# Changing a nanobody against YbeY, variant by variant

The target is the bacterial endoribonuclease YbeY: MPLLINDSNIKIKSINKTLLKKTLIKTMEYLNIENRHIDITFINDSQMKMLNRKYAKKNISTDVLSFSVEGYDKELLGNIFISLNYAKKNTFNNSNSLVKEVKILCIHGILHLLGYDHSNKKSEKVMFDLQEKLYEKFR

The starting nanobody, numbered sequentially along its chain: QVQLQESGGGLVEAGGSLRLSCLGSGLTSSLIFMGWFRQAPGKEREFVASIIGVFDIPNYADSVKGRFTISRDNAKNTVYLQMSSLKPEDTAVYYCAGGELNQPPVWGQGTQVTVSS

The predicted pose of the binder on its target:
Amino acid sequence: MPLLINDSNIKIKSINKTLLKKTLIKTMEYLNIENRHIDITFINDSQMKMLNRKYAKKNISTDVLSFSVEGYDKELLGNIFISLNYAKKNTFNNSNSLVKEVKILCIHGILHLLGYDHSNKKSEKVMFDLQEKLYEKFR
Amino acid sequence: QVQLQESGGGLVEAGGSLRLSCLGSGLTSSLIFMGWFRQAPGKEREFVASIIGVFDIPNYADSVKGRFTISRDNAKNTVYLQMSSLKPEDTAVYYCAGGELNQPPVWGQGTQVTVSS
């Protein structure tokens, strides 16, 4: 089972988890990683702050955090943590639905696991162009 | 260097129970992820269960959900897999694995679980 969407910690009642998983599996197929293990876990803001404090904040945002296993084997890719409350706050600011915001954050986290970043203007354009393409293709 | 060592495998009848242990040494407190994978003869290694070390949040493959329970004892640097309602299809070598930020995963040597019908 390559993709796990774990809402045992924070329930995502207003989001169709089955449909979200189908959309993300199509994204992974496009990226040629459909057979890799990814864990997506929803957490609260306190848990996000604890992760940021403990793990040196690589690939940090206040709404999503990705941990990849560098030089990993075929089965394991990494973990993505999403703050559901931060995602809700974003919808207030950008007029996106919660479903759209969660999909974008999941795609963003997957791209970070693949080594994309936005540390400079060129890498930012490459990553966000791909992120938008993937979202529009598999919305 | 993180090292992982599995124990607790063996032969068990269908419907029975078995508890696997994964003892960690080295920098186990830096692991974000600890989990169990299994490999049946002639098949690819597959995910079984994981625990997110910081919060002890478990995750399970659909095939074992409701039958297996993963847990962690930080005082002993040990992760457990309690297996119940075992089926012949659960027969495999079970591997413990752990991941640090930006490091290759660490794997144990494996422990054999054989479920007889």

All structures and shifts in binding described here are computed, not measured.

## Arginine in place of Leu31, asparagine in place of Ile52, methionine in place of Asn59

The binder's Leu31 backbone hydrogen-bonds to target Tyr55, Ile52 rests against target Phe81, and Asn59 meets target Leu4 and Asn6 while hydrogen-bonding to Asp39. Predicted affinity decreases sharply, so the starting design remains the parent, the best so far. No reliable complex emerges, and no single change can be blamed.

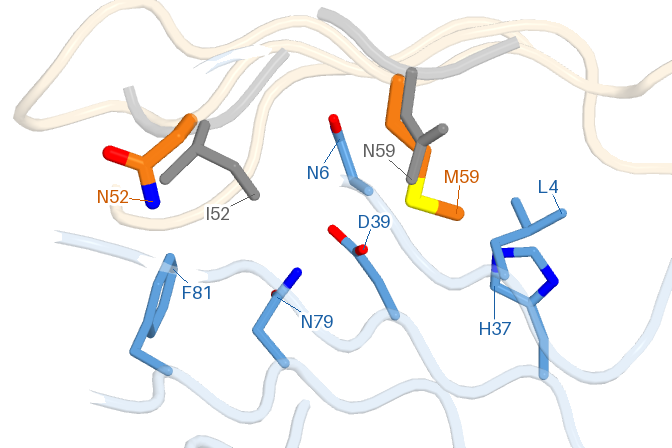
Methionine in place of Asn59 and asparagine in place of Ile52 near target Asn6, Asp39 and Phe81, with old side chains gray, new ones orange and target residues blue. Throughout, dashed lines are the polar contacts of just the one model drawn; the text follows the consensus of the predictions, so the two can differ.

## Valine in place of Leu101

In CDR3, Leu101 lies against the target's Lys58 and Phe67. The variant is predicted to bind better and becomes the parent. Valine keeps Phe67 and trades Lys58 for Tyr55, so a shorter hydrophobic side chain may fit these rings more snugly. The binder's Pro58 also gains a backbone hydrogen bond to target Ser8.

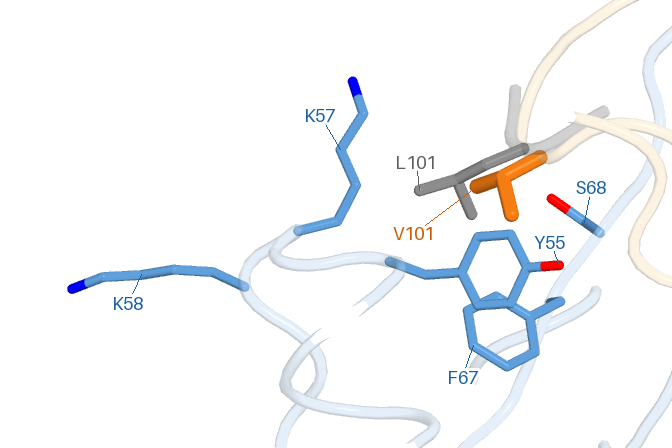
Valine in place of Leu101, with target Tyr55, Lys58 and Phe67.

## Tyrosine in place of Ser50, glutamine in place of Ile52, asparagine in place of Ile57

Within CDR2, Ser50 grazes target Asp39, Ile52 meets target Phe81, and Ile57 contacts target Asn9 and Thr41. This combination ranks far lower and is dropped. Its placement is uncertain; added bulk or lost hydrophobic contact could be responsible.

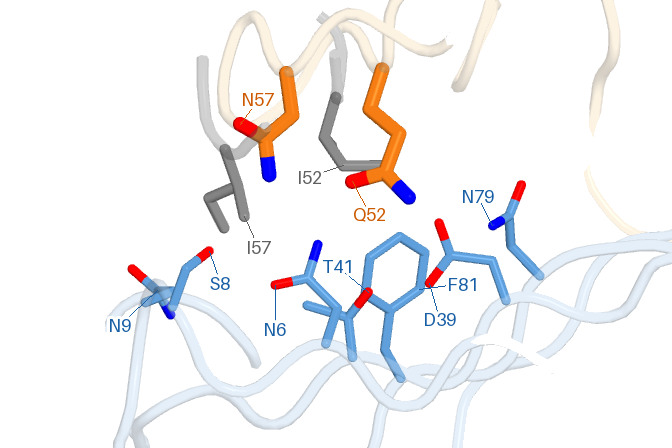
Asparagine in place of Ile57 and glutamine in place of Ile52, with target Asn9, Thr41 and Phe81.

## Glycine in place of Asn102

The binder's Asn102 shares a backbone hydrogen bond with target Ser68. Predicted affinity is essentially unchanged, and the parent stays. Glycine only brushes target Lys58, Ser68 and Glu70, suggesting that the bond contributes little.

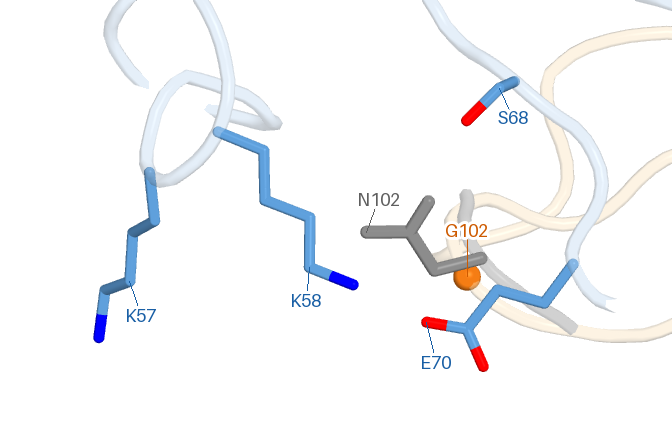
Glycine in place of Asn102, with target Lys58, Ser68 and Glu70.

## Leucine in place of Ile32, tryptophan in place of Phe33, alanine in place of Pro105

In CDR1, Ile32 contacts target Tyr55, Phe67 and Phe81, while Phe33 skims target Leu76 and Asn79. CDR3's Pro105 also meets Leu76. The variant is expected to be a much stronger binder, and all three changes carry forward.

Leucine keeps both phenylalanines, tryptophan lies against target His37, Leu76 and Asn79, and alanine reaches target Val69, Asp73 and Leu76. The binder's Glu100 gains a hydrogen bond to target Tyr55. The larger ring plausibly fills spare room, but the credit belongs to the set.

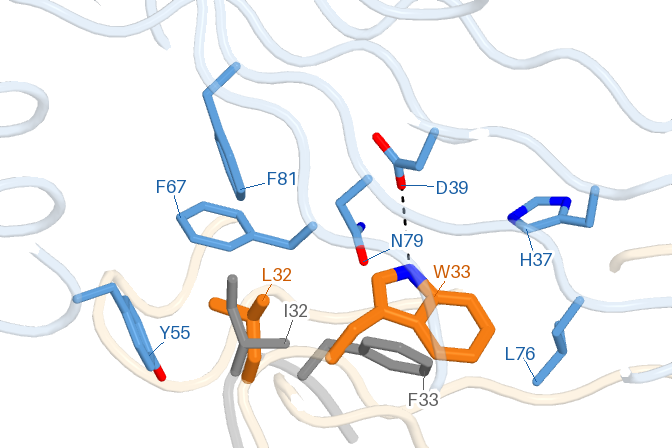
Leucine in place of Ile32 and tryptophan in place of Phe33, with target His37, Phe67, Leu76 and Phe81.

## Arginine in place of Pro104

The binder's Pro104 lightly touches target Glu70. The variant is predicted to bind worse and is set aside. Arginine merely grazes target Val69 and Glu70, while binder Glu100 loses target Tyr55 and binder Ala105 loses target Asp73. Proline's rigidity may hold CDR3 in shape.

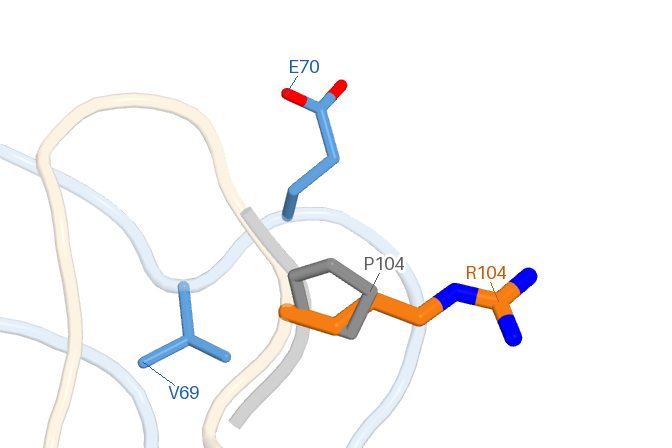
Arginine in place of Pro104, with target Val69 and Glu70.

## Tyrosine in place of Ser50

Here the binder's Ser50, at the edge of target Asp39, changes alone. Predicted affinity decreases steeply, and the parent is kept. Tyrosine hydrogen-bonds to target Asp39 and Asn79, but the nanobody shifts, separating its Trp33, Phe37 and Glu100 from target Asn79, His37 and Tyr55, respectively. The ring seems too large for this spot.

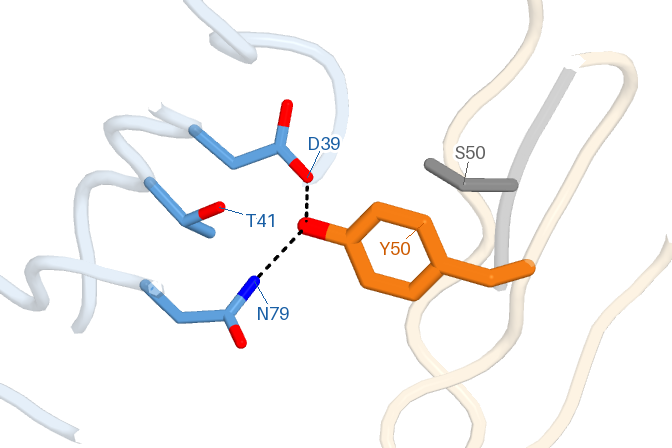
Tyrosine in place of Ser50, with target Asp39 and Asn79.

## Asparagine in place of Phe55, leucine in place of Asn59, alanine in place of Val101

The binder's Phe55 covers Gln47, Met50 and Leu51 on a target helix. Asn59 meets target Leu4 and Asn6, and Val101 meets target Tyr55 and Phe67. The variant ranks far lower and is discarded. No dependable arrangement is found, perhaps because two hydrophobic contacts shrink at once.

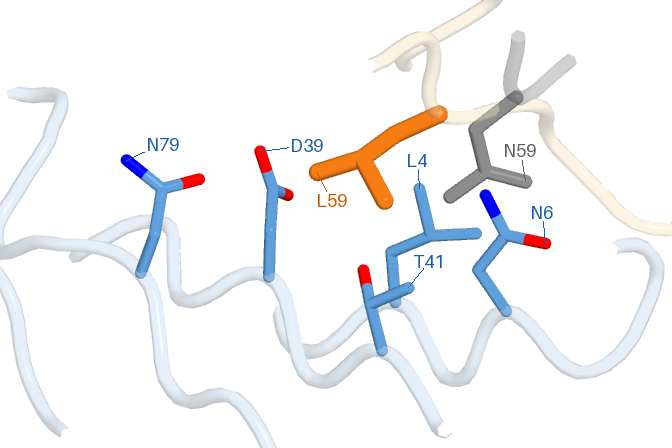
Leucine in place of Asn59, with target Leu4, Asn6 and Asp39.

## Aspartate in place of Asn102

In this parent, Asn102 leans on target Lys58. The variant ranks about level and is not adopted. Aspartate only skims target Glu70 and forms no salt bridge with the lysine, so its charge apparently adds little.

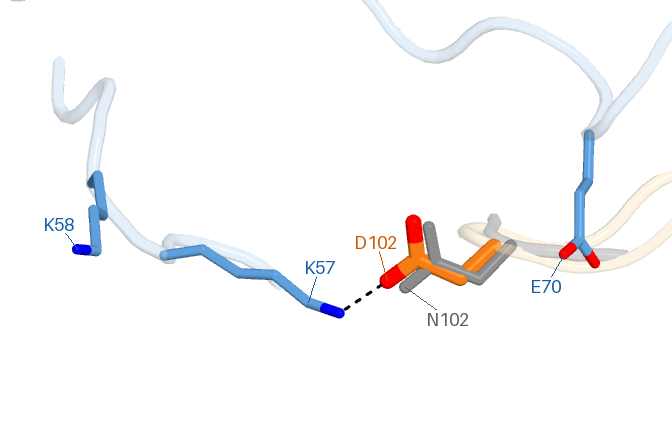
Aspartate in place of Asn102, with target Lys58 and Glu70.

## Leucine in place of Ile57

The binder's Ile57 contacts target Asn9 and Thr41. Predicted affinity holds steady, leaving the parent in place. Leucine keeps Asn9 while binder Ile52 picks up Thr41, which may even out the exchange.

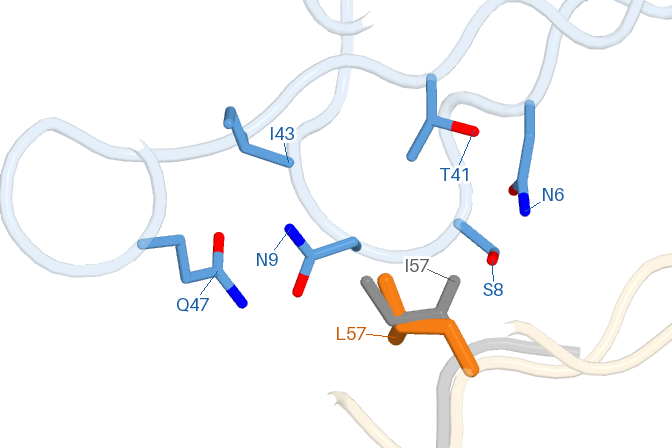
Leucine in place of Ile57, with target Asn9 and Thr41.

## Tryptophan in place of Phe55

The binder's Phe55 sits against target Gln47, Met50 and Leu51. The variant is predicted to bind about as well, so phenylalanine stays. Tryptophan keeps these partners and adds target Phe81, but the smaller ring seems sufficient.

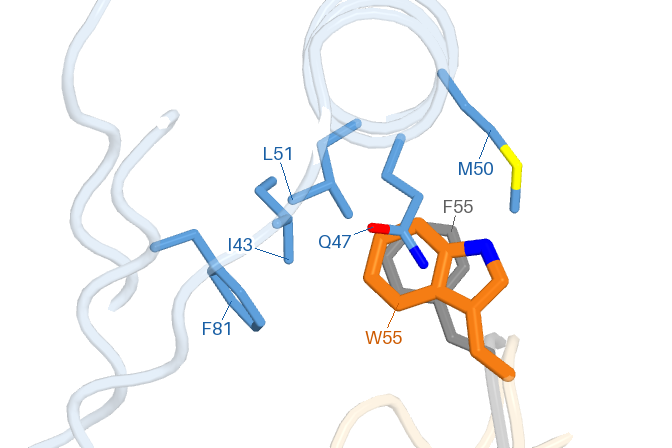
Tryptophan in place of Phe55, with target Gln47, Met50, Leu51 and Phe81.

## Leucine in place of Asn59

The binder's Asn59, beside target Leu4 and Asn6, now changes alone. Predicted affinity hardly moves, and the parent stands. Leucine keeps both contacts and adds target Asp39. The earlier loss with Leu59 therefore probably arose at position 55, 101 or both.

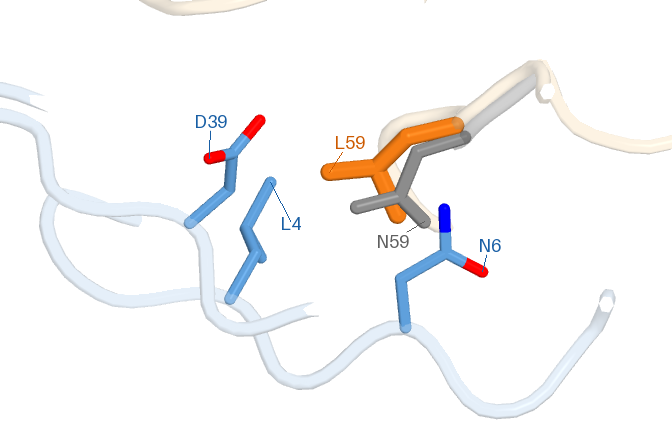
Leucine in place of Asn59, with target Leu4, Asn6 and Asp39.

## Histidine in place of Ser50, serine in place of Gly99, glutamine in place of Pro104

The binder's Ser50 and Pro104 graze target Asp39 and Glu70, respectively, while Gly99 has no lasting partner. The variant is expected to be a weaker binder and is dropped.

Histidine hydrogen-bonds to Asp39, serine brushes target Val69, and glutamine meets target Glu70 and Gly71. However, the binder's Trp33, Glu100 and Ala105 each lose a contact. This echoes the single changes at 50 and 104, though the cause is not isolated.

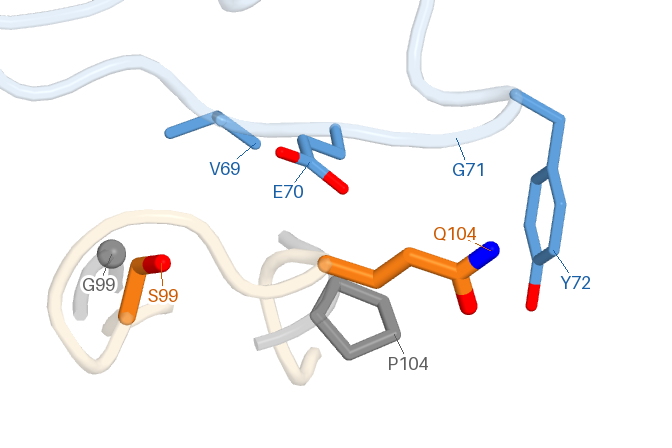
Glutamine in place of Pro104 and serine in place of Gly99, with target Val69, Glu70 and Gly71.

## Glycine in place of Pro58, asparagine in place of Ala97, tryptophan in place of Pro104

The binder's Pro58 backbone hydrogen-bonds to target Asn6 and Ser8, Ala97 skims target Leu76, and Pro104 skims target Glu70. Predicted affinity decreases, so the parent remains.

Glycine keeps the backbone bonds, asparagine finds no stable partner, and tryptophan spreads over target Glu70, Gly71 and Tyr72. In the framework, Glu44 gains a salt bridge to target Lys74, but Arg45 loses one to target Glu75 and Phe37 leaves target Leu76. Removing two prolines may also loosen the loops.

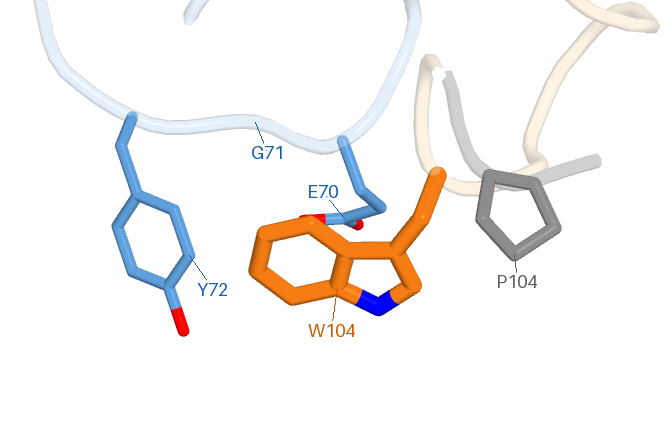
Tryptophan in place of Pro104, with target Glu70, Gly71 and Tyr72.

## Tyrosine in place of Leu32

The binder's Leu32 nestles against target Phe67 and Phe81. The variant is predicted to bind much worse and is not kept. Tyrosine adds target Tyr55 and a hydrogen bond to target Asn79, yet binder Trp33, Phe37 and Glu100 lose the same partners as with tyrosine at 50. Crowding is again a likely cause.

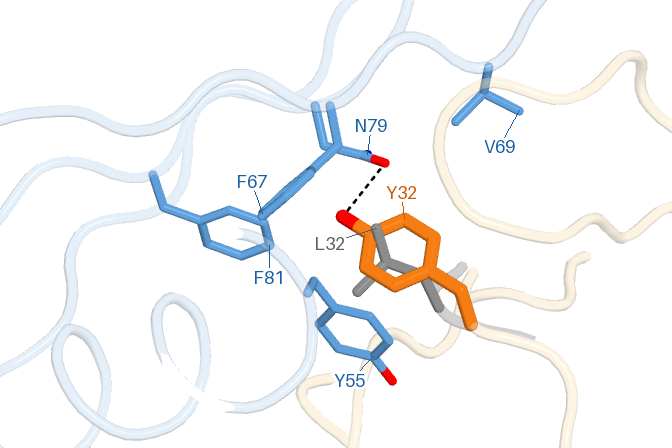
Tyrosine in place of Leu32, with target Tyr55, Phe67, Asn79 and Phe81.

## Histidine in place of Asn59

The binder's Asn59 lies along target Leu4 and Asn6. This variant ranks alongside the parent, which is retained. Histidine keeps both contacts and adds target Ile5, suggesting that the position accepts varied chemistry.

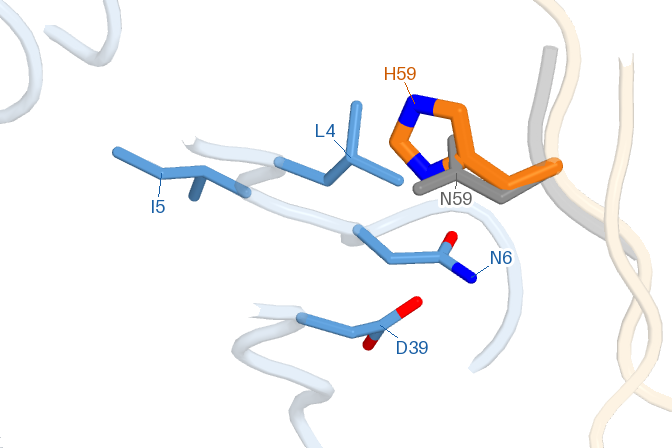
Histidine in place of Asn59, with target Leu4, Ile5 and Asn6.

## Alanine in place of Gly99

In CDR3, Gly99 makes no persistent contact with the target. Predicted affinity increases, and the change is kept. Alanine only brushes target Val69, which hardly explains the gain; it may instead steady the loop by restricting the backbone.

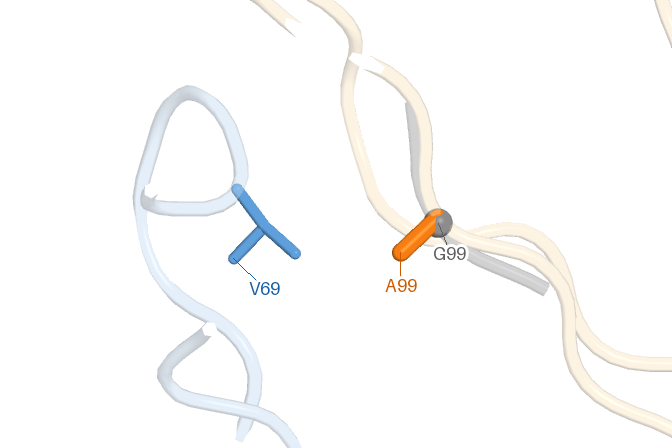
Alanine in place of Gly99, with target Val69.

## What the predictions favor for YbeY

The best design carries Leu32, Trp33, Ala99, Val101 and Ala105, and is predicted to bind far better than the start: QVQLQESGGGLVEAGGSLRLSCLGSGLTSSLLWMGWFRQAPGKEREFVASIIGVFDIPNYADSVKGRFTISRDNAKNTVYLQMSSLKPEDTAVYYCAGAEVNQPAVWGQGTQVTVSS

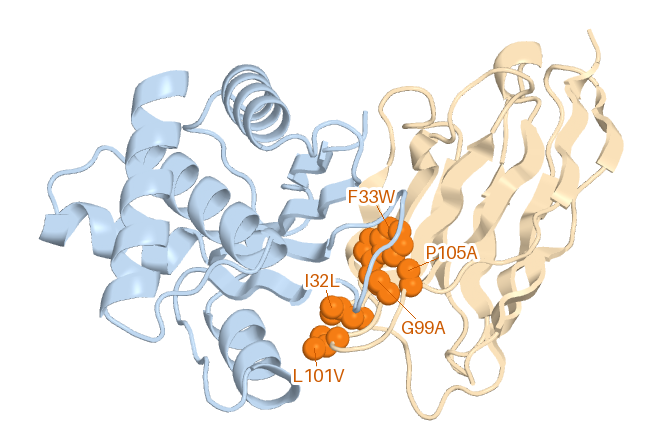
The final complex, with the target pale blue, the binder pale orange and side chains that differ from the start as orange spheres.

The predictions favor compact hydrophobic side chains at binder positions 32, 52 and 101, against the target's aromatic patch of Tyr55, Phe67 and Phe81. An aromatic ring at 55 suits the target helix at Met50 and Leu51. Tryptophan at 33 meets target Leu76 and Asn79 and, like the small Ser50, hydrogen-bonds to target Asp39 in the final model.

In CDR3, the favored pattern is alanine at 99 and 105, proline at 104, and Glu100 bonded to target Tyr55. Framework residues Phe37, Arg45, Phe47 and Trp107 extend the interface over target Leu4, His37, Asp73, Glu75 and Leu76. Binder positions 57, 59 and 102 tolerate the single changes tried.

The models argue against bulky rings at 32 or 50 and against replacing Pro104. Polar residues at 52 or 55 also look risky, although they appear only in combinations. Above all, a new hydrogen bond is not predicted to pay when it displaces neighboring contacts.